# Mutations in a nanobody against ribosomal protein bS20

The target is bacterial small ribosomal subunit protein bS20: MANHKSEIKRAKQNEVRRLRNRSNKSRVKTAVKAVRLTVAEAALDRIEADLNAAKSIIDRAAQKGVIHRRTAARKISRLTRLVNTAKQS

The starting nanobody (VHH) is: QLQLVESGGGLVQAGGSMRLSCAASRNTDDFSVGWHRQAPGKQRELVAKIYKTSTYYADSVKGRFTISRDNTKNTVYLQMNSLKVEDTAVYYCAAFDMDRIQSYWGQGTQVTVSS

Backbone model:
Amino acid sequence: MANHKSEIKRAKQNEVRRLRNRSNKSRVKTAVKAVRLTVAEAALDRIEADLNAAKSIIDRAAQKGVIHRRTAARKISRLTRLVNTAKQS
Amino acid sequence: QLQLVESGGGLVQAGGSMRLSCAASRNTDDFSVGWHRQAPGKQRELVAKIYKTSTYYADSVKGRFTISRDNTKNTVYLQMNSLKVEDTAVYYCAAFDMDRIQSYWGQGTQVTVSS
Repeated sequence: MANHKSEIKRAKQNEVRRLRNRSNKSRVKTAVKAVRLTVAEAALDRIEADLNAAKSIIDRAAQKGVIHRRTAARKISRLTRLVNTAKQS
Repeated sequence: QLQLVESGGGLVQAGGSMRLSCAASRNTDDFSVGWHRQAPGKQRELVAKIYKTSTYYADSVKGRFTISRDNTKNTVYLQMNSLKVEDTAVYYCAAFDMDRIQSYWGQGTQVTVSS
């Protein structure tokens, strides 16, 4: 008979990991949205702080394997370009 | 592509009022749309901006200028009250597509405030 306790433990561990990954992805989306709102509101005094916070959140998500490093780099590059363009317009 | 055409500028006495219009060639609901101005010999500056229901005003115009949007006409307005000689500038309408990271600019309209 297969080890049912080991299978149950693995299923619980998989569920915890899935919820953690969803939470981290949600944090990334929220941070990106915050930068976009700051740009739209022309909140120039917060724009650098919000960009740096978002970069940190995205980098940590990549370090945890929640998103691929290439995806993180693309997100950071797009946010940086968005902020730089907004400061000049 | 997006085309923006400013209108409503001209000569006005200090203390007077004027309304600028920025007509867009298509819907700009998802764009951040704003007014910039440039006086001779000075840097262009952001005056007011609207994105969905959020608005921004430069400190120099707060309480005097109001930005608004009429999406049925694809038009953004700048109502300018209590005008000062210092408000004399070319006023530009600009729209910013945050998804494409691209700005679109009008040709500008002159506002001259005489004392």

The site covers two mostly helical stretches of the target, Arg36 to Ala42 and Arg78 to the terminal Ser89. From the nanobody's CDR3, Phe96, Met98 and Ile101 gather around target Leu82, while Asp99 forms a salt bridge with target Arg36. Lys49, Tyr51 and Tyr56 of CDR2 meet target Val39, Ala40 and Ala42, respectively, and framework residues His36 and Trp105 rest against target Ser89.

Numbering runs sequentially along each chain and follows no antibody scheme. Every structure and binding effect described here is computed rather than measured. Each candidate is made from, and compared with, the template, meaning the best design so far.

## Ile101 to Trp

Changing Ile101 to Trp in CDR3 is predicted to impair binding severely. Isoleucine lies against target Arg81, Leu82 and Thr85, whereas the tryptophan candidate cannot be placed reliably on the target. The indole may be too bulky for this spot, though there are no new contacts to confirm that.

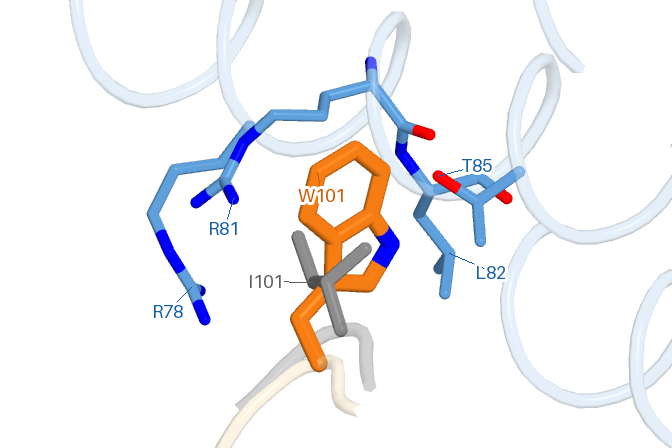
Ile101 to Trp overlaid on the template's pose, with the old side chain gray, the new one orange, and target Arg78, Arg81, Leu82 and Thr85 blue. Dashes in these pictures mark polar contacts in a single prediction; the discussion ignores those that don't recur across predictions.

## Phe96 to Leu

With Phe96 changed to Leu in CDR3, the candidate ranks better. The phenyl ring presses against target Val39, Leu82 and Thr85, while leucine only grazes those residues and Ala86. A smaller hydrophobic side chain may let the surrounding loop settle more comfortably. Leu96 goes into the template.

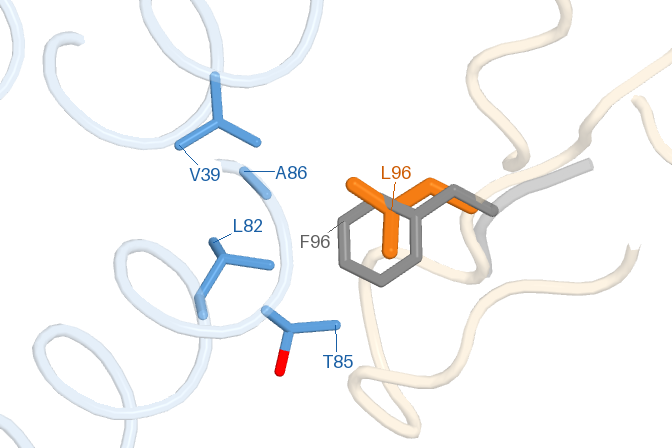
Phe96 to Leu beside target Val39, Leu82, Thr85 and Ala86.

## Ile101 to Glu

Ile101 to Glu is predicted to be deleterious. In this template, isoleucine packs against target Arg78, Arg81, Leu82 and Thr85. Glutamate keeps the first three and forms salt bridges with both arginines, but a backbone hydrogen bond replaces the packing on Thr85. Binder Leu96 also gains contact with target Leu82 and Thr85. The new charge pairs apparently do not repay the cost of putting a carboxylate beside a hydrophobic patch.

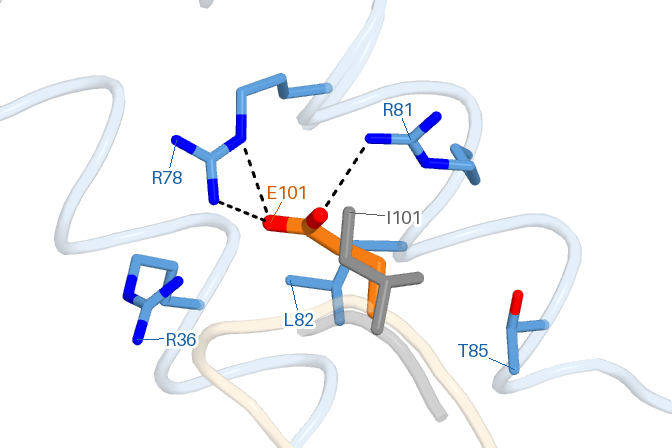
Ile101 to Glu among target Arg36, Arg78, Arg81, Leu82 and Thr85.

## Ile101 to His

The Ile101 to His candidate ranks worse. Histidine contacts target Arg78, Arg81 and Leu82 and hydrogen-bonds to the Arg78 backbone, but it too trades packing on Thr85 for a backbone hydrogen bond. Elsewhere, binder Leu96 gains target Thr85 and binder Met98 loses target Ala40. A flat, polar ring seems a poorer fit than a branched hydrocarbon.

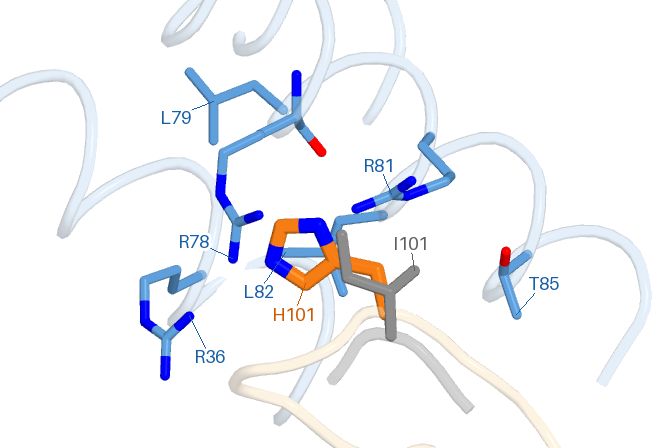
Ile101 to His with nearby target residues, including Arg78, Arg81, Leu82 and Thr85.

## Ser32 to Tyr and Asp99 to Tyr

Together, Ser32 to Tyr in CDR1 and Asp99 to Tyr in CDR3 are predicted to be harmful. Ser32 touches target Ala40 and hydrogen-bonds to its backbone; Tyr32 shifts that bond to target Val39 and lies against both. Tyr99 keeps the backbone hydrogen bond to target Arg78 but can only lean on Arg36, without a salt bridge. Binder Met98 also loses its backbone bond to target Arg36 and its contact with Ala40. The lost charge pair is a plausible cause, but neither mutation is tested alone.

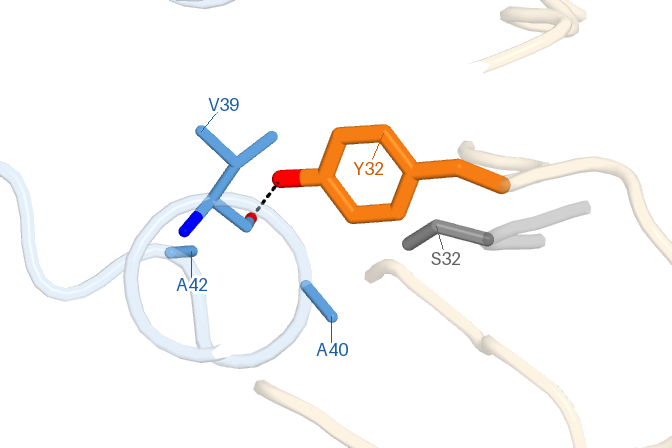
Ser32 to Tyr next to target Val39, Ala40 and Ala42.

## Asp29 to Val

Asp29 to Val is predicted to be neutral. Neither side chain makes lasting contact with the target from this CDR1 position, which probably explains why removing the charge matters so little. The template keeps Asp29.

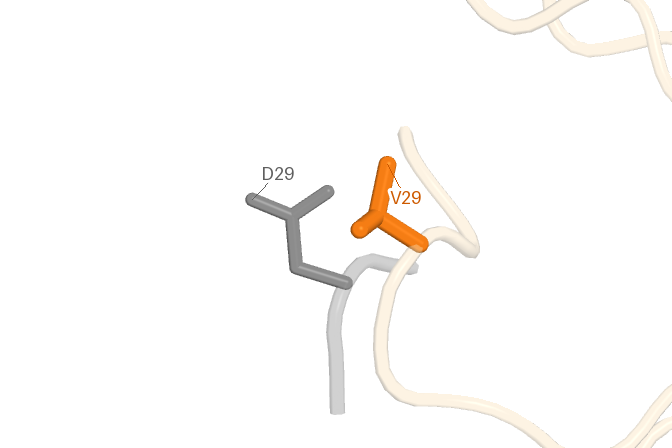
Asp29 to Val, with no target residue near enough to draw.

## Tyr51 to Leu

Mutating Tyr51 to Leu in CDR2 leaves the ranking about the same. Leucine takes over the ring's contact with target Ala40, although binder Met98 loses its own contact there. Covering this small nonpolar residue does not appear to require an aromatic ring. The mutation is not carried forward.

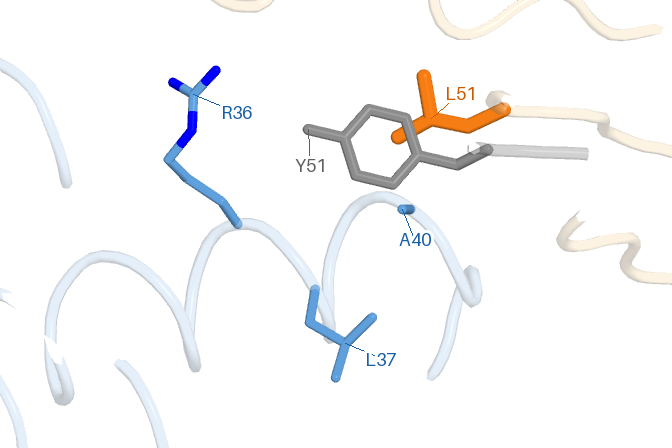
Tyr51 to Leu facing target Arg36, Leu37 and Ala40.

## Ser54 to Lys

Ser54 to Lys in CDR2 is predicted to be harmless, with no clear benefit. Serine touches target Glu41 and hydrogen-bonds to it. Lysine lies along target Leu37 and Glu41 but forms no salt bridge, so the added packing may simply offset the lost bond. Ser54 stays.

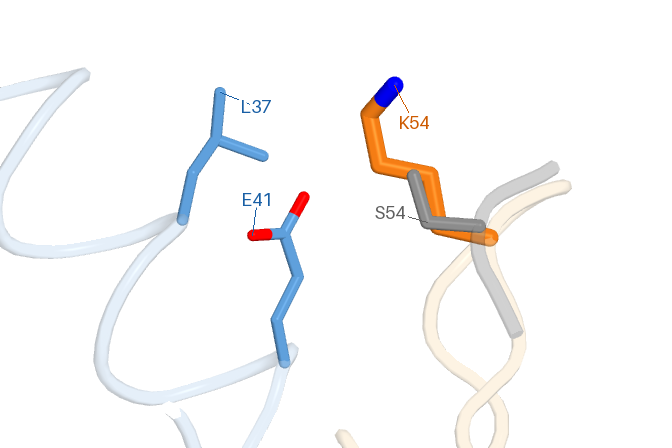
Ser54 to Lys alongside target Leu37 and Glu41.

## Ser32 to Arg and Ser103 to Thr

Combining Ser32 to Arg with Ser103 to Thr is predicted to improve binding. Where Ser32 reaches only target Ala40, arginine packs against Ala40 and Ala86 and hydrogen-bonds to the backbones of Val39, Ala86 and Ser89, with a further bond to Ser89. In CDR3, Ser103 merely brushes target Ser89, while threonine rests on it and adds a hydrogen bond. Binder Lys49 gains a bond to that residue's backbone too.

The pair seems to secure the end of the target chain, though the credit cannot be divided between them. Both mutations join the template.

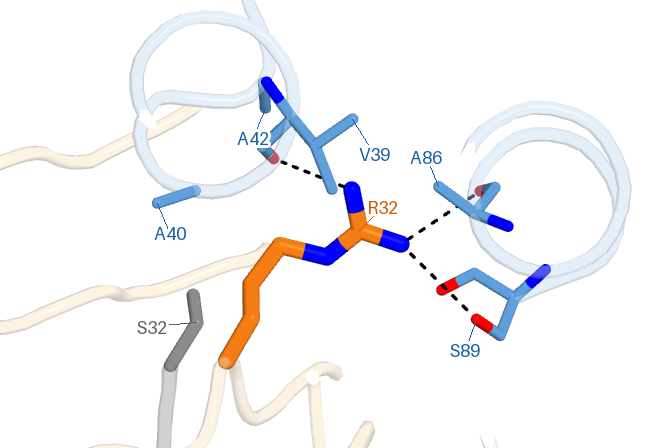
Ser32 to Arg with target Val39, Ala40, Ala42, Ala86 and Ser89.

## Leu96 to Val

Leu96 to Val ranks far worse. Leucine now sits against target Ala86, and with valine no dependable complex emerges. Valine is shorter and branches next to the backbone, so it may fail to fill the space or may alter the base of CDR3.

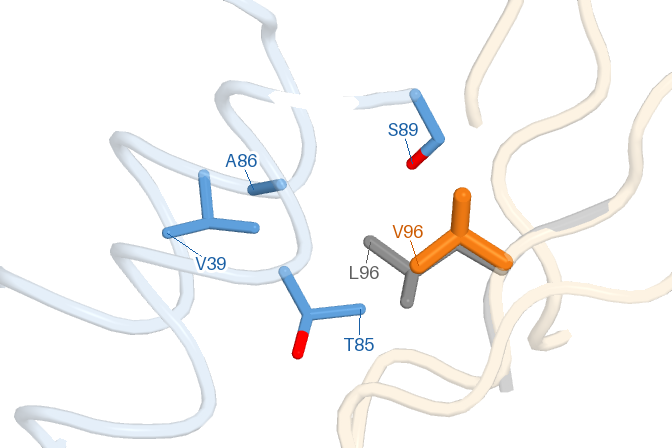
Leu96 to Val overlaid on the template's pose, near target Val39, Thr85, Ala86 and Ser89.

## Tyr51 to Val and Ile101 to Leu

The pairing of Tyr51 to Val and Ile101 to Leu is predicted to be strongly deleterious. In the template, Tyr51 covers target Ala40 and Ile101 spans target Arg78, Arg81, Leu82 and Thr85. The candidate's placement is uncertain, so contacts cannot show which mutation is responsible. Keeping both positions hydrophobic is evidently not enough.

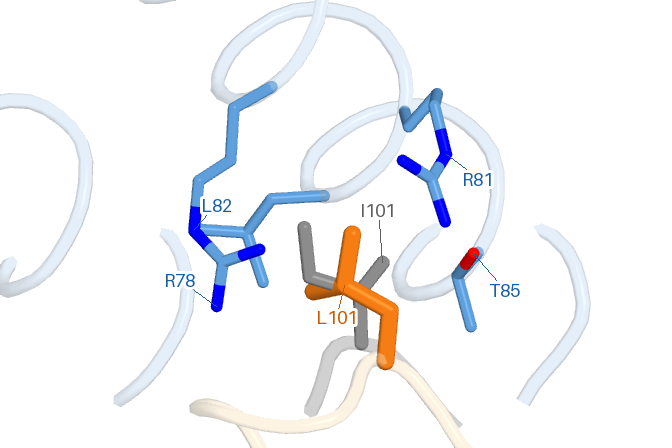
Ile101 to Leu beside target Arg78, Arg81, Leu82 and Thr85.

## Ile101 to Phe

Changing Ile101 to Phe is predicted to impair binding greatly. The ring retains isoleucine's contacts with target Arg78, Arg81 and Leu82 but gives up Thr85. Binder His36 and Thr103 also lose their hydrogen bonds to target Ser89, suggesting that extra bulk here disturbs the interface farther along the helix.

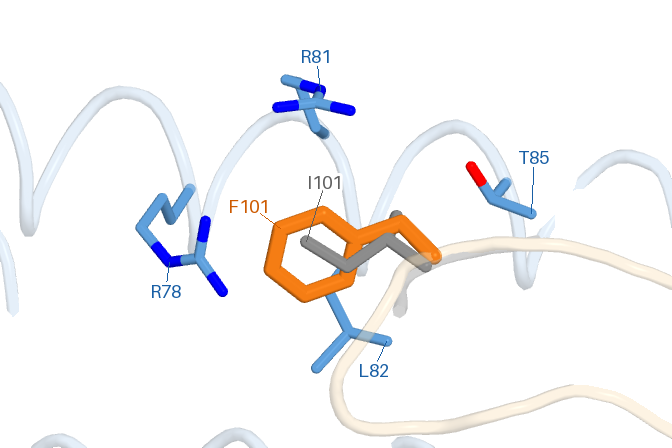
Ile101 to Phe against target Arg78, Arg81, Leu82 and Thr85.

## Ser54 to Asn and Leu96 to Glu

A candidate carrying Ser54 to Asn and Leu96 to Glu ranks far worse. The original residues touch target Glu41 and Ala86, respectively, and the mutant has no trustworthy bound arrangement to compare. A charge in leucine's largely nonpolar surroundings is a reasonable suspect, but Asn54 may contribute.

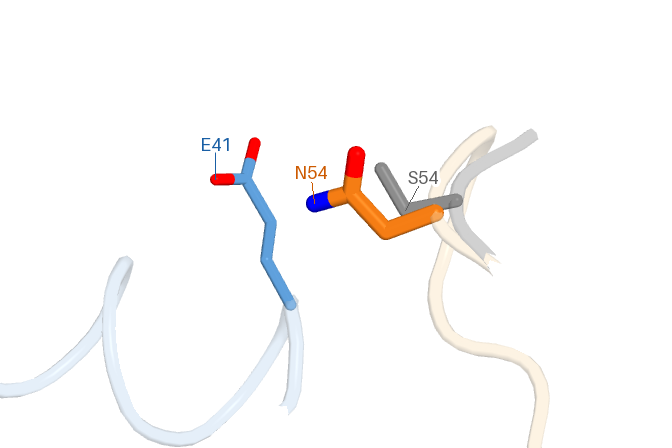
Ser54 to Asn overlaid on the template's pose, beside target Glu41.

## Leu96 to Asn

Leu96 to Asn is predicted to be very harmful. Leucine's contact with target Ala86 gives way to a complex too uncertain to interpret. Asparagine has a roughly similar shape but is polar, which suggests that hydrophobicity matters here as well as reach.

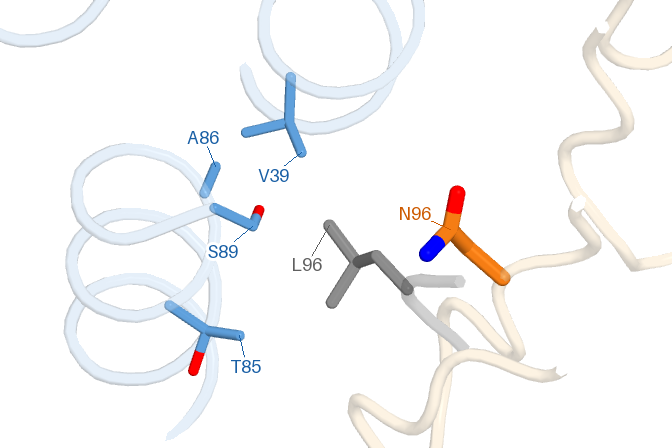
Leu96 to Asn near target Val39, Thr85, Ala86 and Ser89.

## Leu96 to Phe and Ile101 to Phe

With both Leu96 and Ile101 changed to Phe, the design ranks far worse. Their template contacts, from target Arg78 through Ala86, have no reliable counterpart in the model. Phe101 is already very unfavorable alone, and Phe96 ranks below leucine in an earlier template, so two rings may well crowd this face of the helix.

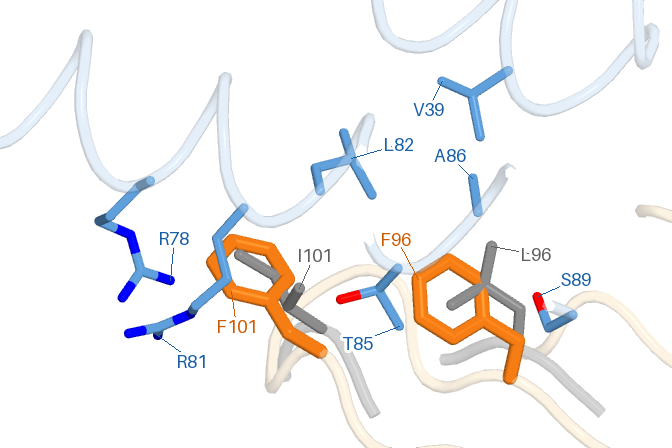
Leu96 to Phe and Ile101 to Phe with target Val39, Arg78, Arg81, Leu82, Thr85, Ala86 and Ser89.

## Tyr51 to Trp and Asp99 to Ser

Tyr51 to Trp plus Asp99 to Ser is predicted to impair binding. Tryptophan still covers target Ala40, and serine keeps the backbone hydrogen bond to target Arg78, but the Arg36 salt bridge disappears. Binder Lys49 loses its bond to target Ser89, and binder Met98 its contact with target Ala40. Both candidates lacking Asp99 rank worse, which hints that its charge matters, although each carries a second mutation.

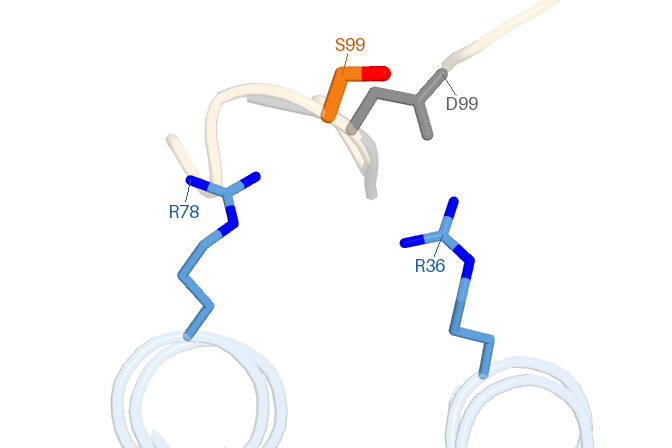
Asp99 to Ser with target Arg36 and Arg78.

## Ile101 to Pro

Mutating Ile101 to Pro is predicted to be deleterious. Of isoleucine's target partners, proline keeps Arg81 and Leu82 but misses Arg78 and Thr85. Binder Leu96 picks up target Thr85, while binder Arg32 loses target Ala40. The compact ring probably covers too little of the helix and may also constrain CDR3.

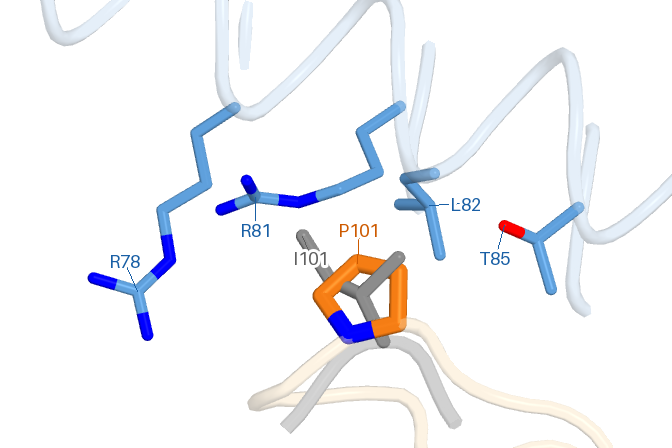
Ile101 to Pro facing target Arg78, Arg81, Leu82 and Thr85.

## Thr103 to His

The Thr103 to His candidate ranks far worse. Like threonine, histidine touches and hydrogen-bonds to target Ser89, and it also reaches Thr85. Binder Arg32 loses its bond to the target's Ser89 backbone. Crowding is possible, but these modest changes do not explain so large a drop.

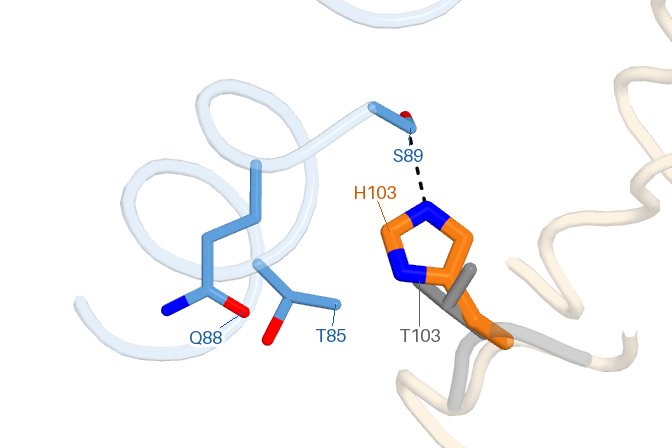
Thr103 to His beside target Thr85, Gln88 and Ser89.

## Arg32 to Pro

Arg32 to Pro is predicted to be beneficial. Proline keeps only the contact with target Ala40, giving up all of arginine's hydrogen bonds. Binder Lys49 switches from the backbone of target Ser89 to that of Val39, and binder Ser54 regains its bond to target Glu41. Meanwhile, binder Thr103 loses its bond to target Ser89, and binder Met98 its contact with target Val39.

The contacts alone do not account for the gain; proline may hold CDR1 in a shape that suits the surface around target Ala40. Pro32 enters the template.

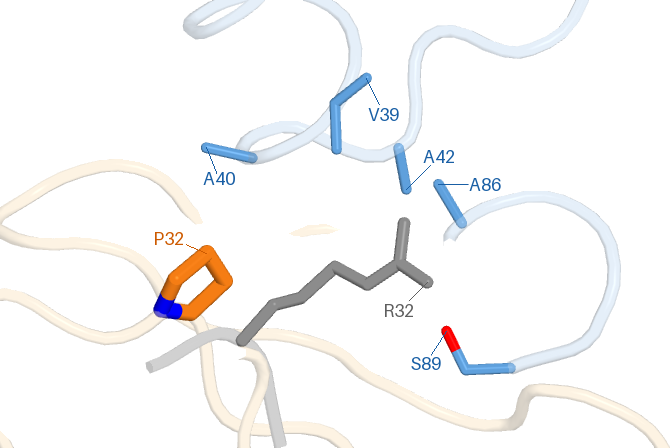
Arg32 to Pro with target Val39, Ala40, Ala42, Ala86 and Ser89.

## What bS20 wants from a binder

The best design overall carries Ser32 to Pro, Phe96 to Leu and Ser103 to Thr. It ranks far better than the start, and its interface is modelled with confidence.

Its sequence is: QLQLVESGGGLVQAGGSMRLSCAASRNTDDFPVGWHRQAPGKQRELVAKIYKTSTYYADSVKGRFTISRDNTKNTVYLQMNSLKVEDTAVYYCAALDMDRIQTYWGQGTQVTVSS

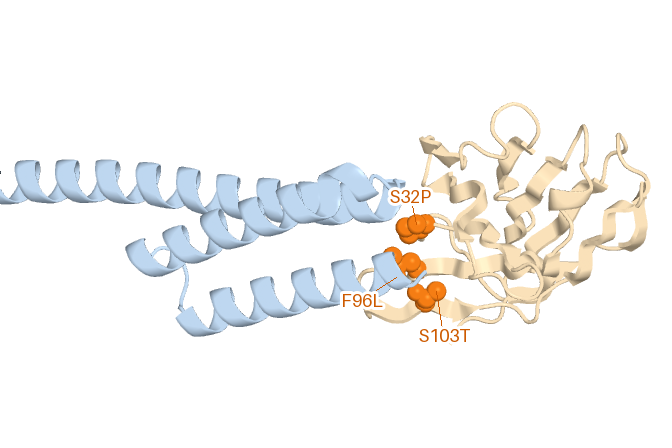
The whole final complex, with the target pale blue, the nanobody pale orange, and side chains that differ from the start as orange spheres.

The predictions favor a closely fitted, nonaromatic CDR3 patch. Binder Ile101 lies against target Arg78, Arg81 and Leu82 and outranks every single replacement tried, while binder Met98 links the two helices through target Arg36, Ala40 and Leu82. Position 96 does best with leucine, even though it has no firm target contact in the final model. Binder Asp99 looks worth keeping opposite target Arg36, on the evidence of paired mutations only.

Around that patch, the models favor proline at binder position 32 against target Ala40. They also retain hydrogen bonds from binder Lys49 and Ser54 to target Val39 and Glu41, CDR2 tyrosines over target Leu37, Ala40 and Ala42, and binder Thr103, His36 and Trp105 around target Ser89. Binder positions 29, 51 and 54 each tolerate the one mutation tested alone.

The changes to avoid, by these predictions, are rings or a negative charge at 101, shorter or polar side chains at 96, and histidine at 103. On this surface, side-chain fit appears to be a better guide than added hydrogen bonds or salt bridges.